The target was the divalent-cation tolerance protein CutA from Pseudomonadota: MSEVLLVVTNLPDRASAERVAEALVIQRVAACVNVLAECVSIYRWEGKLEHANEVPLLIKTTRAAYPKLEVALRKLHPYELPEIIALPVDTGLPEYLNWVVQETQTGNQA

The starting antibody Fv, numbered sequentially along each chain, was: VH: QITLKESGPTLVKPTQTLTLTCTVSGFPLEFRKINWIRQPPGKALEWLGVITNPEFIFYNAAFMSRLTITKDNSKNQVVLTMNNMDPVDTATYYCARYTDKPSSRTLEYWGQGTLVTVSS VL: DIQMTQSPSSLSASVGDRVTITCKASQDIRQVLAWYQQKPGKAPKLLIYDSRNRHTGVPDRFSGSGYGTDFTFTISSLQPEDIATYFCQQYRNLPFTFGQGTKLEIK

Backbone model:
Amino acid sequence: MSEVLLVVTNLPDRASAERVAEALVIQRVAACVNVLAECVSIYRWEGKLEHANEVPLLIKTTRAAYPKLEVALRKLHPYELPEIIALPVDTGLPEYLNWVVQETQTGNQA
Amino acid sequence: QITLKESGPTLVKPTQTLTLTCTVSGFPLEFRKINWIRQPPGKALEWLGVITNPEFIFYNAAFMSRLTITKDNSKNQVVLTMNNMDPVDTATYYCARYTDKPSSRTLEYWGQGTLVTVSS
Amino acid sequence: DIQMTQSPSSLSASVGDRVTITCKASQDIRQVLAWYQQKPGKAPKLLIYDSRNRHTGVPDRFSGSGYGTDFTFTISSLQPEDIATYFCQQYRNLPFTFGQGTKLEIK
């Protein structure tokens, strides 16, 4: 079991998705963020079926950085109730996973 | 019950600085987003900006040279400051909050608004 | 910025009439459009979100439709309490932008 997490969140548009992605990498709470193509999110709210157009982010981070990542997302995210879920990365290319760990180490570089 | 209330009403003279305070209740302000919108008499609403936290504020480019929005979570207050007021800035100013619905930025909760008059 | 063009700017109708107001966006906003009612001296009240969904507590005589750039708001049977200005808002992209409004009066 690696220390790497894949975190998923969705943004209302491409400009906000790119802005959030850049901020997370700059703050070193994520090593890399993929900004995906638009999707349709389908969910139920107050008994009604809802549809939203969103831009997913795939965020590569670590268990150690996740608490700070979640706080950063809550500050940056335009929604009052943002989707923020983390998936454990079971395995991957060791050099890539080590790079994710290195890039998400906080509090020691400045 | 969620409420938002703008300070005022306010009379300012041209070139002076406007300061408006939005006081919220019924929800903790931390991590919550507060929008400012204004409505000149008889005209369309104009979105001014939104603050998500002290480091992340998005301003309408048309106003950004004169606007500052700040947030004090412990006081449940969001403050709008607009420099160099002009008579064309006379409007009703609103603070507003998004819905709690996931995946949405719908402006569901509005303050009652406050009249700002800019005149000699 | 996305411009919202609303028509008509004013409208006079009788109680019981069907009223239709339109908004056009300068670019594709999908369904990310809201309709508001505003009475004199009051804050806007959300009626319709995401083009067609009624907000909680809104009477079913209010409806909306549209996708992309062209949107329609309808009051199926006008009531005396519906005297107000109605306007659309896109919230697809920042800055949020609003239609100039339609002032609705009863004959």
């Amino acid at each position: 079991m690696s220390e790497v997490l894949l975190v998923v969140t969705n943004l209302p548009d491409r400009a906000s998705a790119e802005r959030v992605a850049e901020a997370l990498v700059i703050q070193r709470v994520a090593a890399c963020v993929n900004v995906l193509a638009e999707c349709v999110s389908i969910y139920r709210w107050e008994g009604k079926l809802e549809h939203a157009n969103e831009v997913p982010l795939l965020i590569k981070t670590t268990r150690a950085a996740y608490p700070k990542l979640e706080v950063a997302l809550r500050k940056l995210h335009p929604y009052e109730l943002p989707e923020i879920i983390a998936l454990p990365v079971d395995t991957g290319l060791p050099e890539y996973l080590n790079w994710v760990v290195q890039e998400t180490q906080t509090g020691n570089q400045a | 019950q969620i409420t938002l209330k703008e300070s005022g009403p306010t009379l300012v003279k041209p070139t002076q600085t406007l300061t408006l305070t939005c006081t919220v209740s019924g929800f903790p302000l931390e991590f919550r987003k507060i929008n400012w919108i204004r409505q000149p008499p008889g005209k369309a609403l104009e979105w001014l900006g939104v603050i998500t936290n002290p480091e992340f504020i998005f301003y309408n480019a048309a106003f950004m040279s004169r606007l500052t929005i700040t947030k004090d979570n412990s006081k449940n207050q969001v403050v709008l400051t607009m420099n160099n007021m002009d008579p064309v800035d006379t409007a009703t100013y609103y603070c507003a909050r998004y819905t709690d619905k996931p995946s949405s930025r719908t402006l569901e909760y509005w303050g009652q608004g406050t009249l700002v008059t800019v005149s000699s | 910025d996305i411009q919202m063009t609303q028509s008509p700017s004013s409208l006079s109708a009788s109680v019981g009439d069907r009223v239709t107001i339109t908004c056009k966006a300068s670019q594709d906003i999908r369904q990310v459009l809201a309709w508001y009612q505003q009475k004199p001296g009051k804050a806007p009240k959300l009626l319709i979100y995401d083009s067609r969904n009624r907000h909680t507590g809104v009477p079913d005589r209010f409806s909306g439709s549209g996708y992309g750039t062209d949107f329609t708001f309808t009051i199926s049977s006008l009531q005396p309490e519906d005297i107000a200005t109605y306007f659309c808002q896109q919230y697809r992209n920042l800055p949020f932008t609003f239609g100039q409004g339609t002032k609705l009066e009863i004959k």

All structures and effects on binding described here were predicted by computation, and none was measured.

Heavy-chain F31->E, in CDR-H1, scored below the starting design, which remained the template, the design on which each new mutant was built. The phenylalanine had rested against target V71, R74 and K75. Glutamate kept the latter two and formed a salt bridge with R74, but lost V71, while CDR-H3 gave up some packing on target Y79 and E80. The new charge pair apparently could not replace a large hydrophobic ring on this helix.

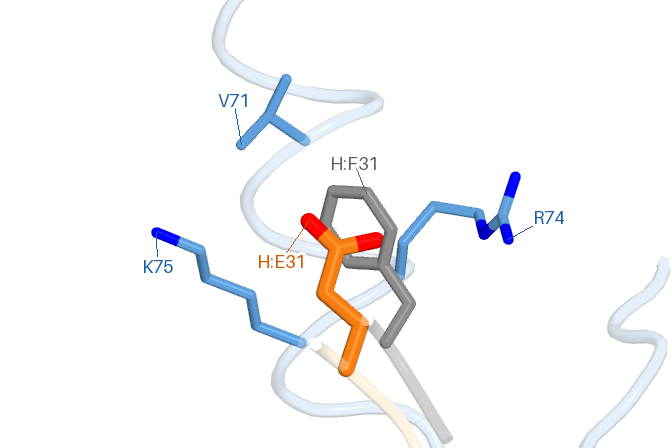
Heavy-chain F31->E beside target V71, R74 and K75, with the old side chain in gray, the new one in orange and target residues in blue. Only one of the repeated predictions is pictured each time, with dashes for its possible hydrogen bonds; the text goes by what most predictions agree on, which may be fewer bonds.

In CDR-H3, heavy-chain Y98->F scored level with the template and was not kept. Both rings lay against target E80. Since they differ only by the tyrosine hydroxyl, that group probably contributed little.

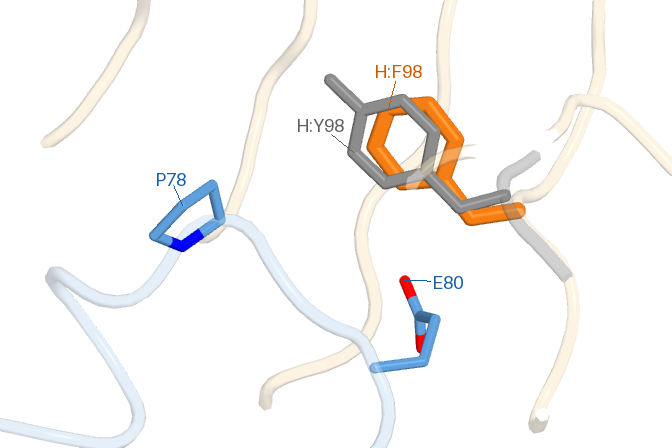
Heavy-chain Y98->F with target P78 and E80.

The light-chain mutation T56->R, in CDR-L2, left predicted binding about the same and was set aside. Threonine had made a hydrogen bond to target E46, and arginine replaced it with a salt bridge. Charged groups must shed water to pair, and a long side chain loses freedom in doing so, which may explain the even trade.

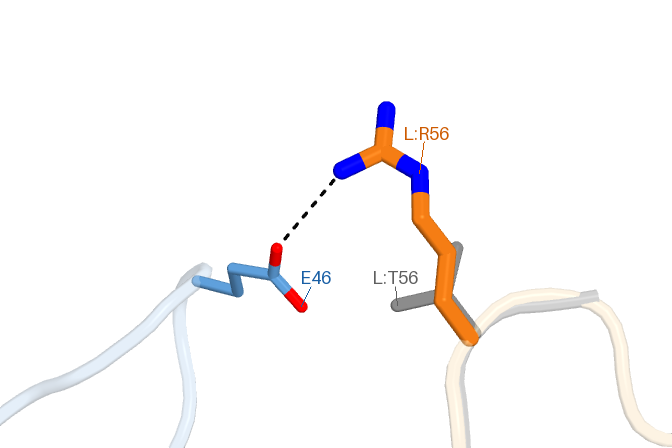
Light-chain T56->R next to target E46.

With heavy-chain R105->F in CDR-H3, the antibody was predicted to bind more weakly than the template. Arginine had lain along target P12, P78 and Y79 while forming a salt bridge with D13. Phenylalanine retained only P12 and Y79. The arginine seemed to do two jobs, packing and charge pairing, and a neutral ring could take over just part of one.

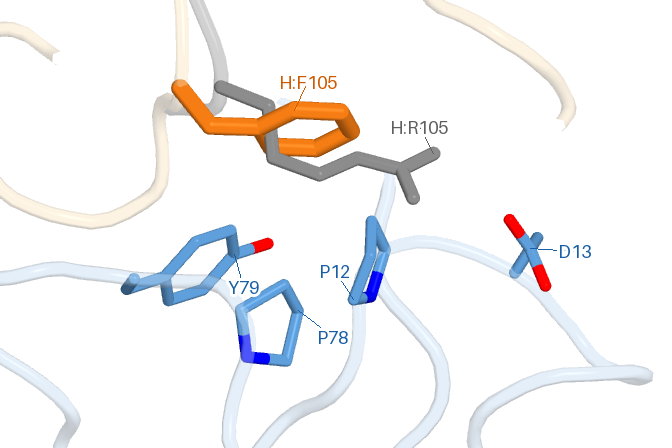
Heavy-chain R105->F among target P12, D13, P78 and Y79.

Heavy-chain K101->H, in the same loop, scored far below the template. Lysine had packed against target Y43 and W45 and paired its charge with E50. Histidine still touched both aromatic rings, but the salt bridge became a hydrogen bond. Next door, heavy-chain P102 lost its backbone hydrogen bond to target Y43 and its packing on Y43 and L81, although light-chain N53 gained contact with target E50. The shorter, mostly neutral ring probably both weakened the charge pairing and unsettled the loop.

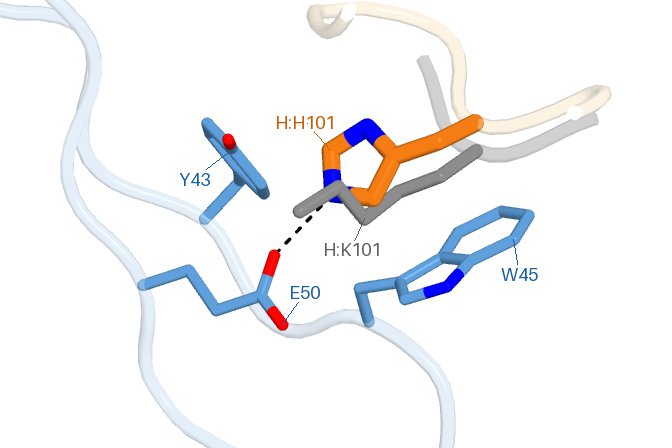
Heavy-chain K101->H with target Y43, W45 and E50.

Weaker binding was predicted for heavy-chain K33->Y in CDR-H1. Lysine had donated hydrogen bonds to the backbone of target H77 and Y79, packed against P78 and Y79, and bonded to E80 through its own backbone. Tyrosine instead bonded to the backbone of target L76 and lay against L76, H77 and P78. CDR-H2 gained contacts with target R19 and V20, but heavy-chain N53 let go of target K75, and heavy-chain F31 of target V71. Lysine's amino group likely suited this loop because it can serve several backbone carbonyls at once.

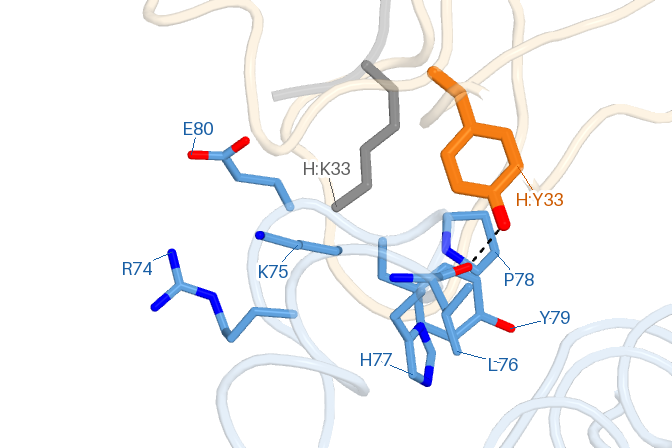
Heavy-chain K33->Y along the target stretch from R74 to E80.

The CDR-H3 mutant carrying heavy-chain P102->S scored far below the template. Proline had nestled against target Y43, W45 and L81, with a hydrogen bond from its backbone to Y43. The serine mutant could not be placed reliably on the target, so its contacts were unknown. Proline offers a nonpolar ring and restricts the backbone, and losing either property could have mattered.

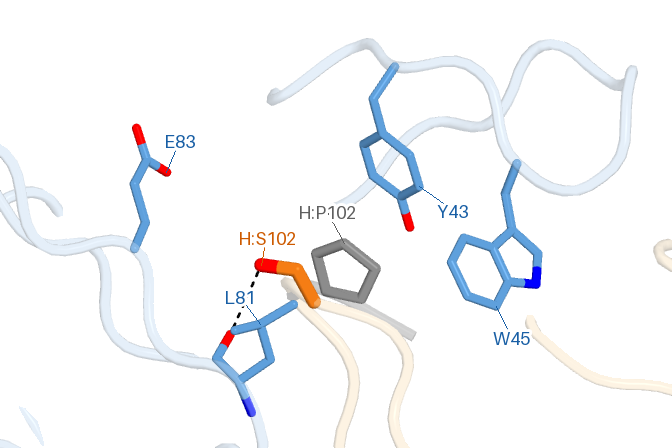
The site of heavy-chain P102->S, with target Y43, W45 and L81.

Heavy-chain K33->G, in CDR-H1, was predicted to bind much more weakly. No trustworthy model of the complex emerged, but glycine has no side chain with which to reproduce lysine's hold on target H77, P78 and Y79, and it may also have loosened the antibody loop. Together with the tyrosine result, this suggested a need for lysine's particular reach and charge.

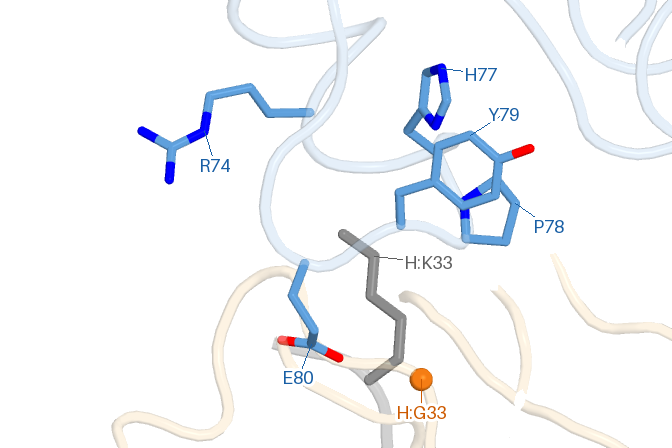
The site of heavy-chain K33->G, with target H77, P78, Y79 and E80.

Heavy-chain Y98->L, in CDR-H3, made no appreciable difference to the prediction, and the template stayed as it was. Leucine leaned on target E80 as tyrosine had, and heavy-chain K33 picked up packing on the same residue. With phenylalanine and leucine both tolerated, the position appeared to need neither a hydroxyl nor an aromatic ring.

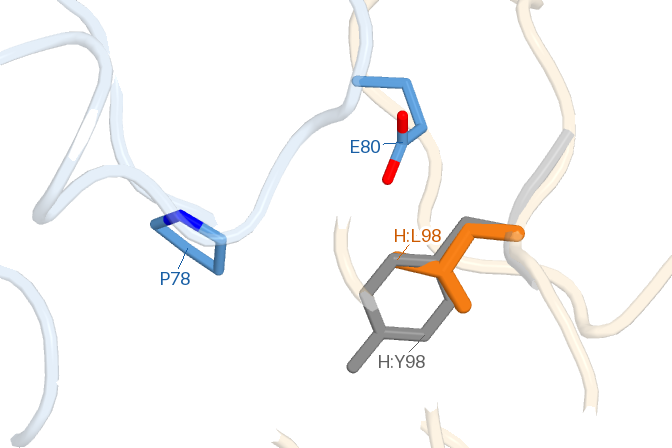
Heavy-chain Y98->L near target P78 and E80.

In CDR-L1, light-chain Q31->R scored on a par with the template and was not adopted. Glutamine had formed hydrogen bonds with target N53 and the backbone of target H51, whereas arginine simply rested on H51. Those bonds may have been worth little overall, as is common when water can satisfy the same groups.

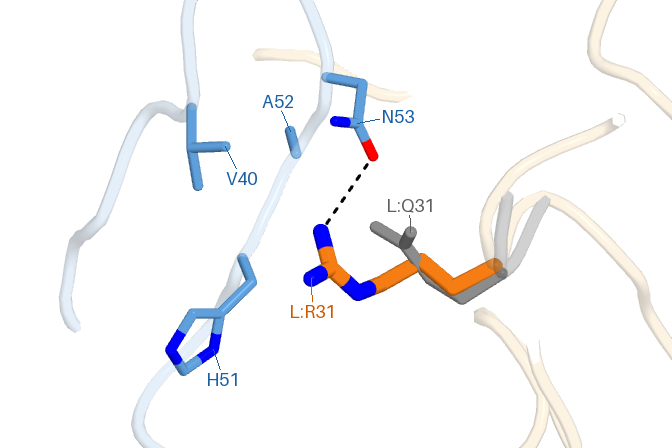
Light-chain Q31->R with target H51, A52 and N53.

The mutation heavy-chain S103->T, in CDR-H3, put the design below the template. Serine had touched target Y43 and Y79 and made a hydrogen bond to E54. Threonine added packing on target A52 and E54, but its hydrogen bond went to Y43. Elsewhere, heavy-chain E55 gained a salt bridge with target K75, while heavy-chain N53 and light-chain Q31 lost bonds to the target backbone and light-chain R30 slipped off target N53. The extra packing seemingly did not make up for these losses and the missing bond to E54.

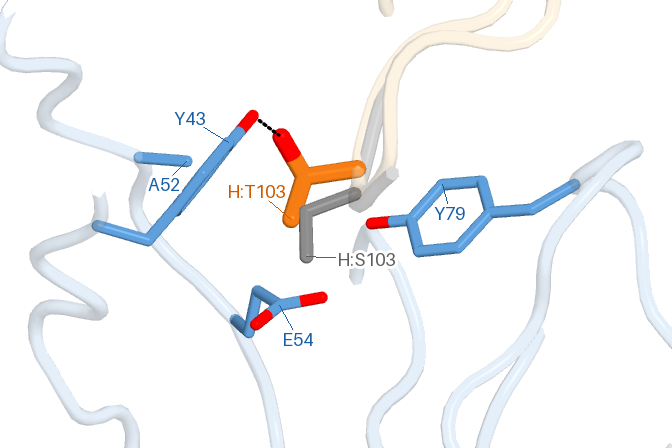
Heavy-chain S103->T among target Y43, A52, E54 and Y79.

At the same position, heavy-chain S103->H was predicted to bind more tightly and became the new template. Histidine kept the hydrogen bond to target E54 and packed against both E54 and Y43, though no longer Y79. Its neighbors adjusted: heavy-chain K101 gained a hydrogen bond to target Y43, heavy-chain P102 lost its contacts with that tyrosine, and heavy-chain Y98 moved from target E80 to P78. Set beside threonine, histidine suggested that added packing paid off here when the bond to E54 survived.

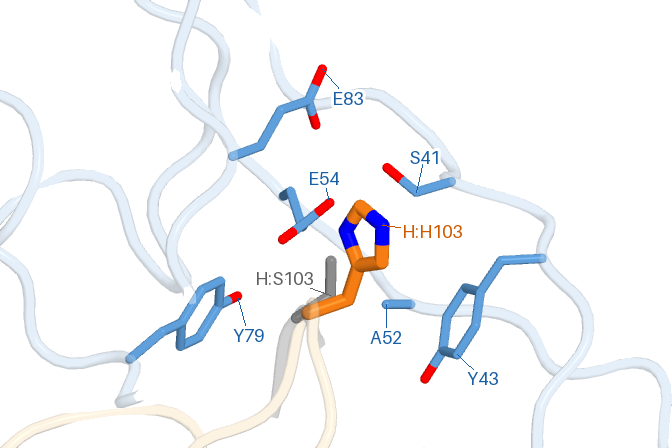
Heavy-chain S103->H among target Y43, A52, E54 and Y79.

Light-chain R92->K, in CDR-L3, scored about the same as this new template and was not carried forward. Either side chain formed a salt bridge with target E38, so the shape of the positive group seemed unimportant.

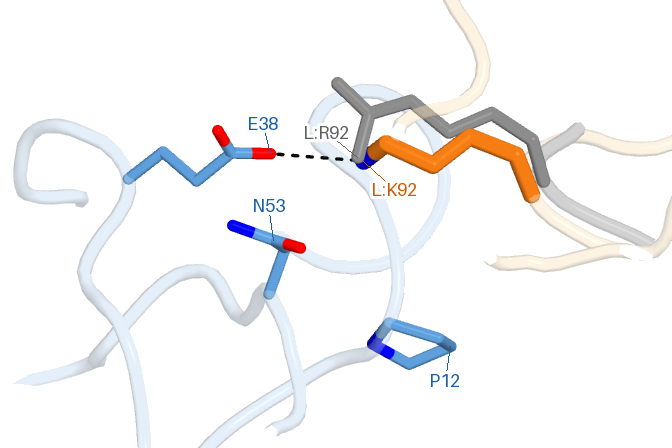
Light-chain R92->K with target P12, E38 and N53.

Predicted binding held steady with light-chain T56->Y in CDR-L2, and threonine stayed. Its hydrogen bond to target E46 gave way to ring packing against that residue. A hydrogen bond, a salt bridge and a packing contact had now served equally well here, pointing to a permissive position.

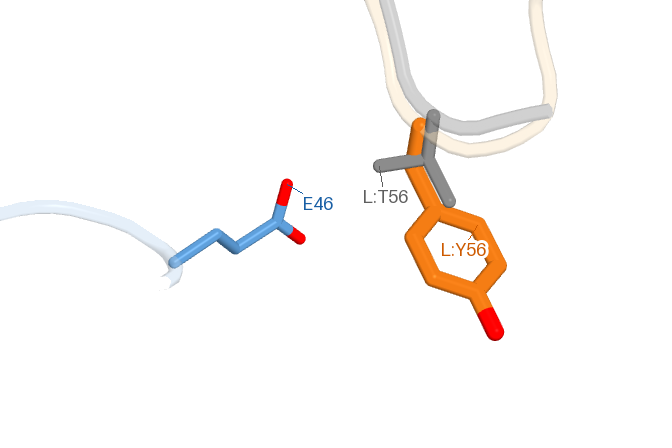
Light-chain T56->Y beside target E46.

Heavy-chain R105->L, in CDR-H3, scored below the template. Leucine preserved arginine's packing on target P12 and Y79 and added P78, but could not form the salt bridge with D13. Heavy-chain Y98 also lost target P78 and heavy-chain K101 its bond to target Y43, while light-chain R54 gained a backbone hydrogen bond to target K48. Both an aromatic and an aliphatic replacement had fallen short, making the charge pair with D13 the likeliest missing ingredient.

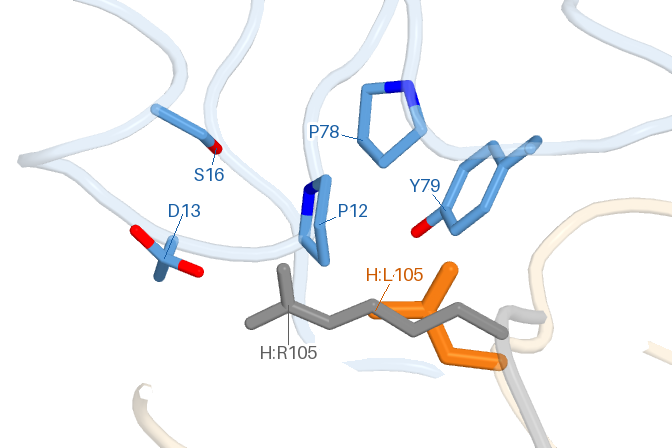
Heavy-chain R105->L with target P12, D13, P78 and Y79.

The CDR-H1 mutation heavy-chain R32->Y roughly matched the template and was left out. Arginine had engaged target E80 through packing, a salt bridge and a hydrogen bond to its backbone, and tyrosine kept only the packing. Contacts from heavy-chain F31 to target V71 and from heavy-chain T52 to target K75 also went. However, new salt bridges joined heavy-chain K33 to target E80 and heavy-chain E30 to target K75, and heavy-chain D100 no longer sat near the like charge of E80. The gains and losses plausibly cancelled.

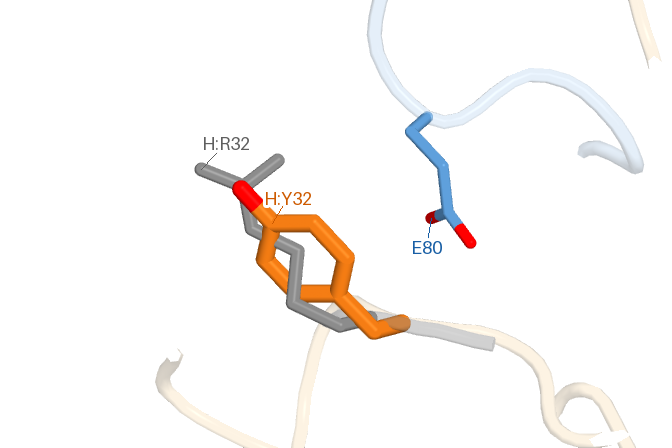
Heavy-chain R32->Y next to target E80.

Light-chain R30->Y, in CDR-L1, scored neither clearly above nor below the template, which was retained. Tyrosine exchanged the salt bridge with target E38 for a hydrogen bond and packing, and still touched target N53. Heavy-chain K33 gained packing on target Y79, and light-chain R92 a bond to the backbone of target P12. A positive charge thus appeared dispensable here, at least with light-chain R92 nearby.

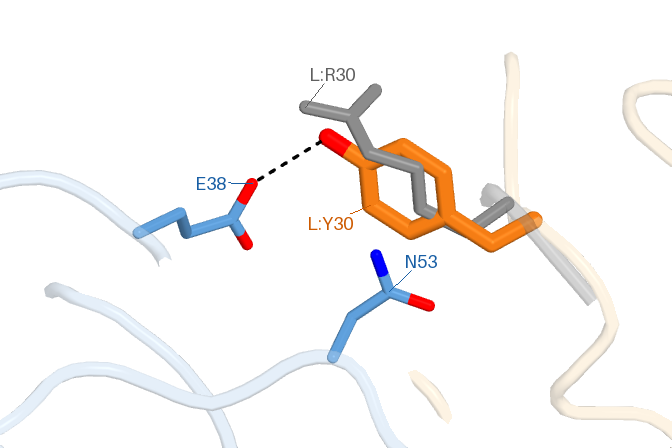
Light-chain R30->Y with target E38 and N53.

In CDR-H2, heavy-chain N53->A scored far above the template and was carried forward. Asparagine had merely packed against target K75 in this template, and alanine did likewise. Around it, heavy-chain E30 gained packing and a salt bridge with K75, and heavy-chain T52 bonded to the backbone of target L76, while heavy-chain K33 lost its packing on target P78. Removing an amide with no hydrogen-bond partner on the target may have let the loops settle better against the helix, though the contacts did not fully explain so large a gain.

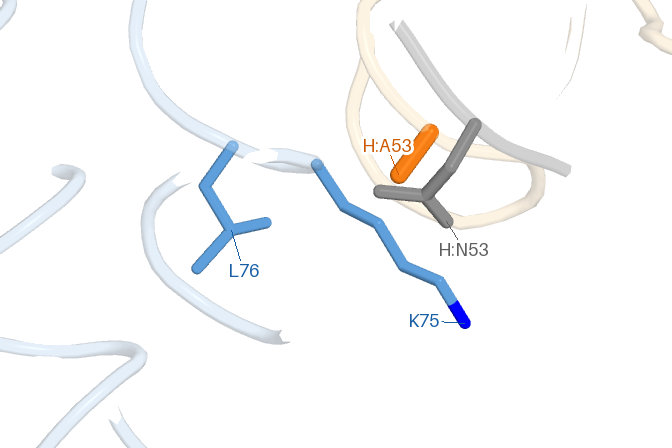
Heavy-chain N53->A beside target K75 and L76.

The best design overall combined heavy-chain S103->H and N53->A and was predicted to bind far more tightly than the starting antibody: VH: QITLKESGPTLVKPTQTLTLTCTVSGFPLEFRKINWIRQPPGKALEWLGVITAPEFIFYNAAFMSRLTITKDNSKNQVVLTMNNMDPVDTATYYCARYTDKPHSRTLEYWGQGTLVTVSS VL: DIQMTQSPSSLSASVGDRVTITCKASQDIRQVLAWYQQKPGKAPKLLIYDSRNRHTGVPDRFSGSGYGTDFTFTISSLQPEDIATYFCQQYRNLPFTFGQGTKLEIK

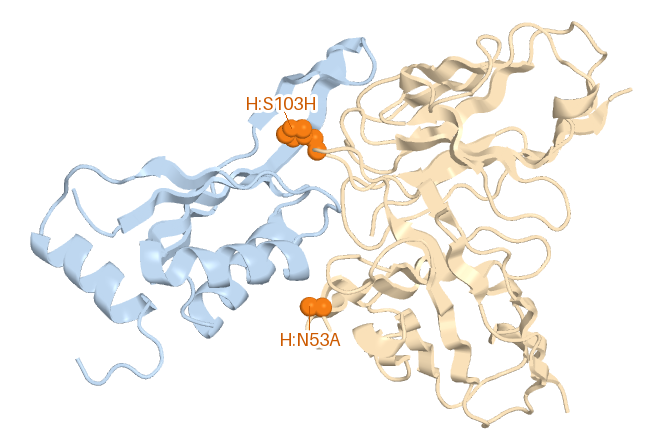
The final complex, with the target in pale blue, the antibody in pale orange and the side chains from heavy-chain N53->A and S103->H as orange spheres.

The predictions favored a binder that held CutA mainly through the heavy chain. In CDR-H3, they preferred lysine at 101 to pair with target E50, proline at 102 against target W45 and L81, histidine at 103 to both pack on and bond to target E54, and arginine at 105 to pair with target D13. In the other heavy-chain loops, they preferred a hydrophobic ring at 31 against the target helix bearing V71, lysine at 33 for the target backbone around H77 and Y79, and a small nonpolar side chain at 53 beside target K75.

The heavy-chain changes to avoid, by these predictions, were removing the positive side chains at 33, 101 or 105, putting an acid at 31, giving up the proline at 102, and placing threonine at 103. Heavy-chain 32 and 98 and light-chain 30, 31, 56 and 92 accepted the replacements tried, but none of those improved predicted binding.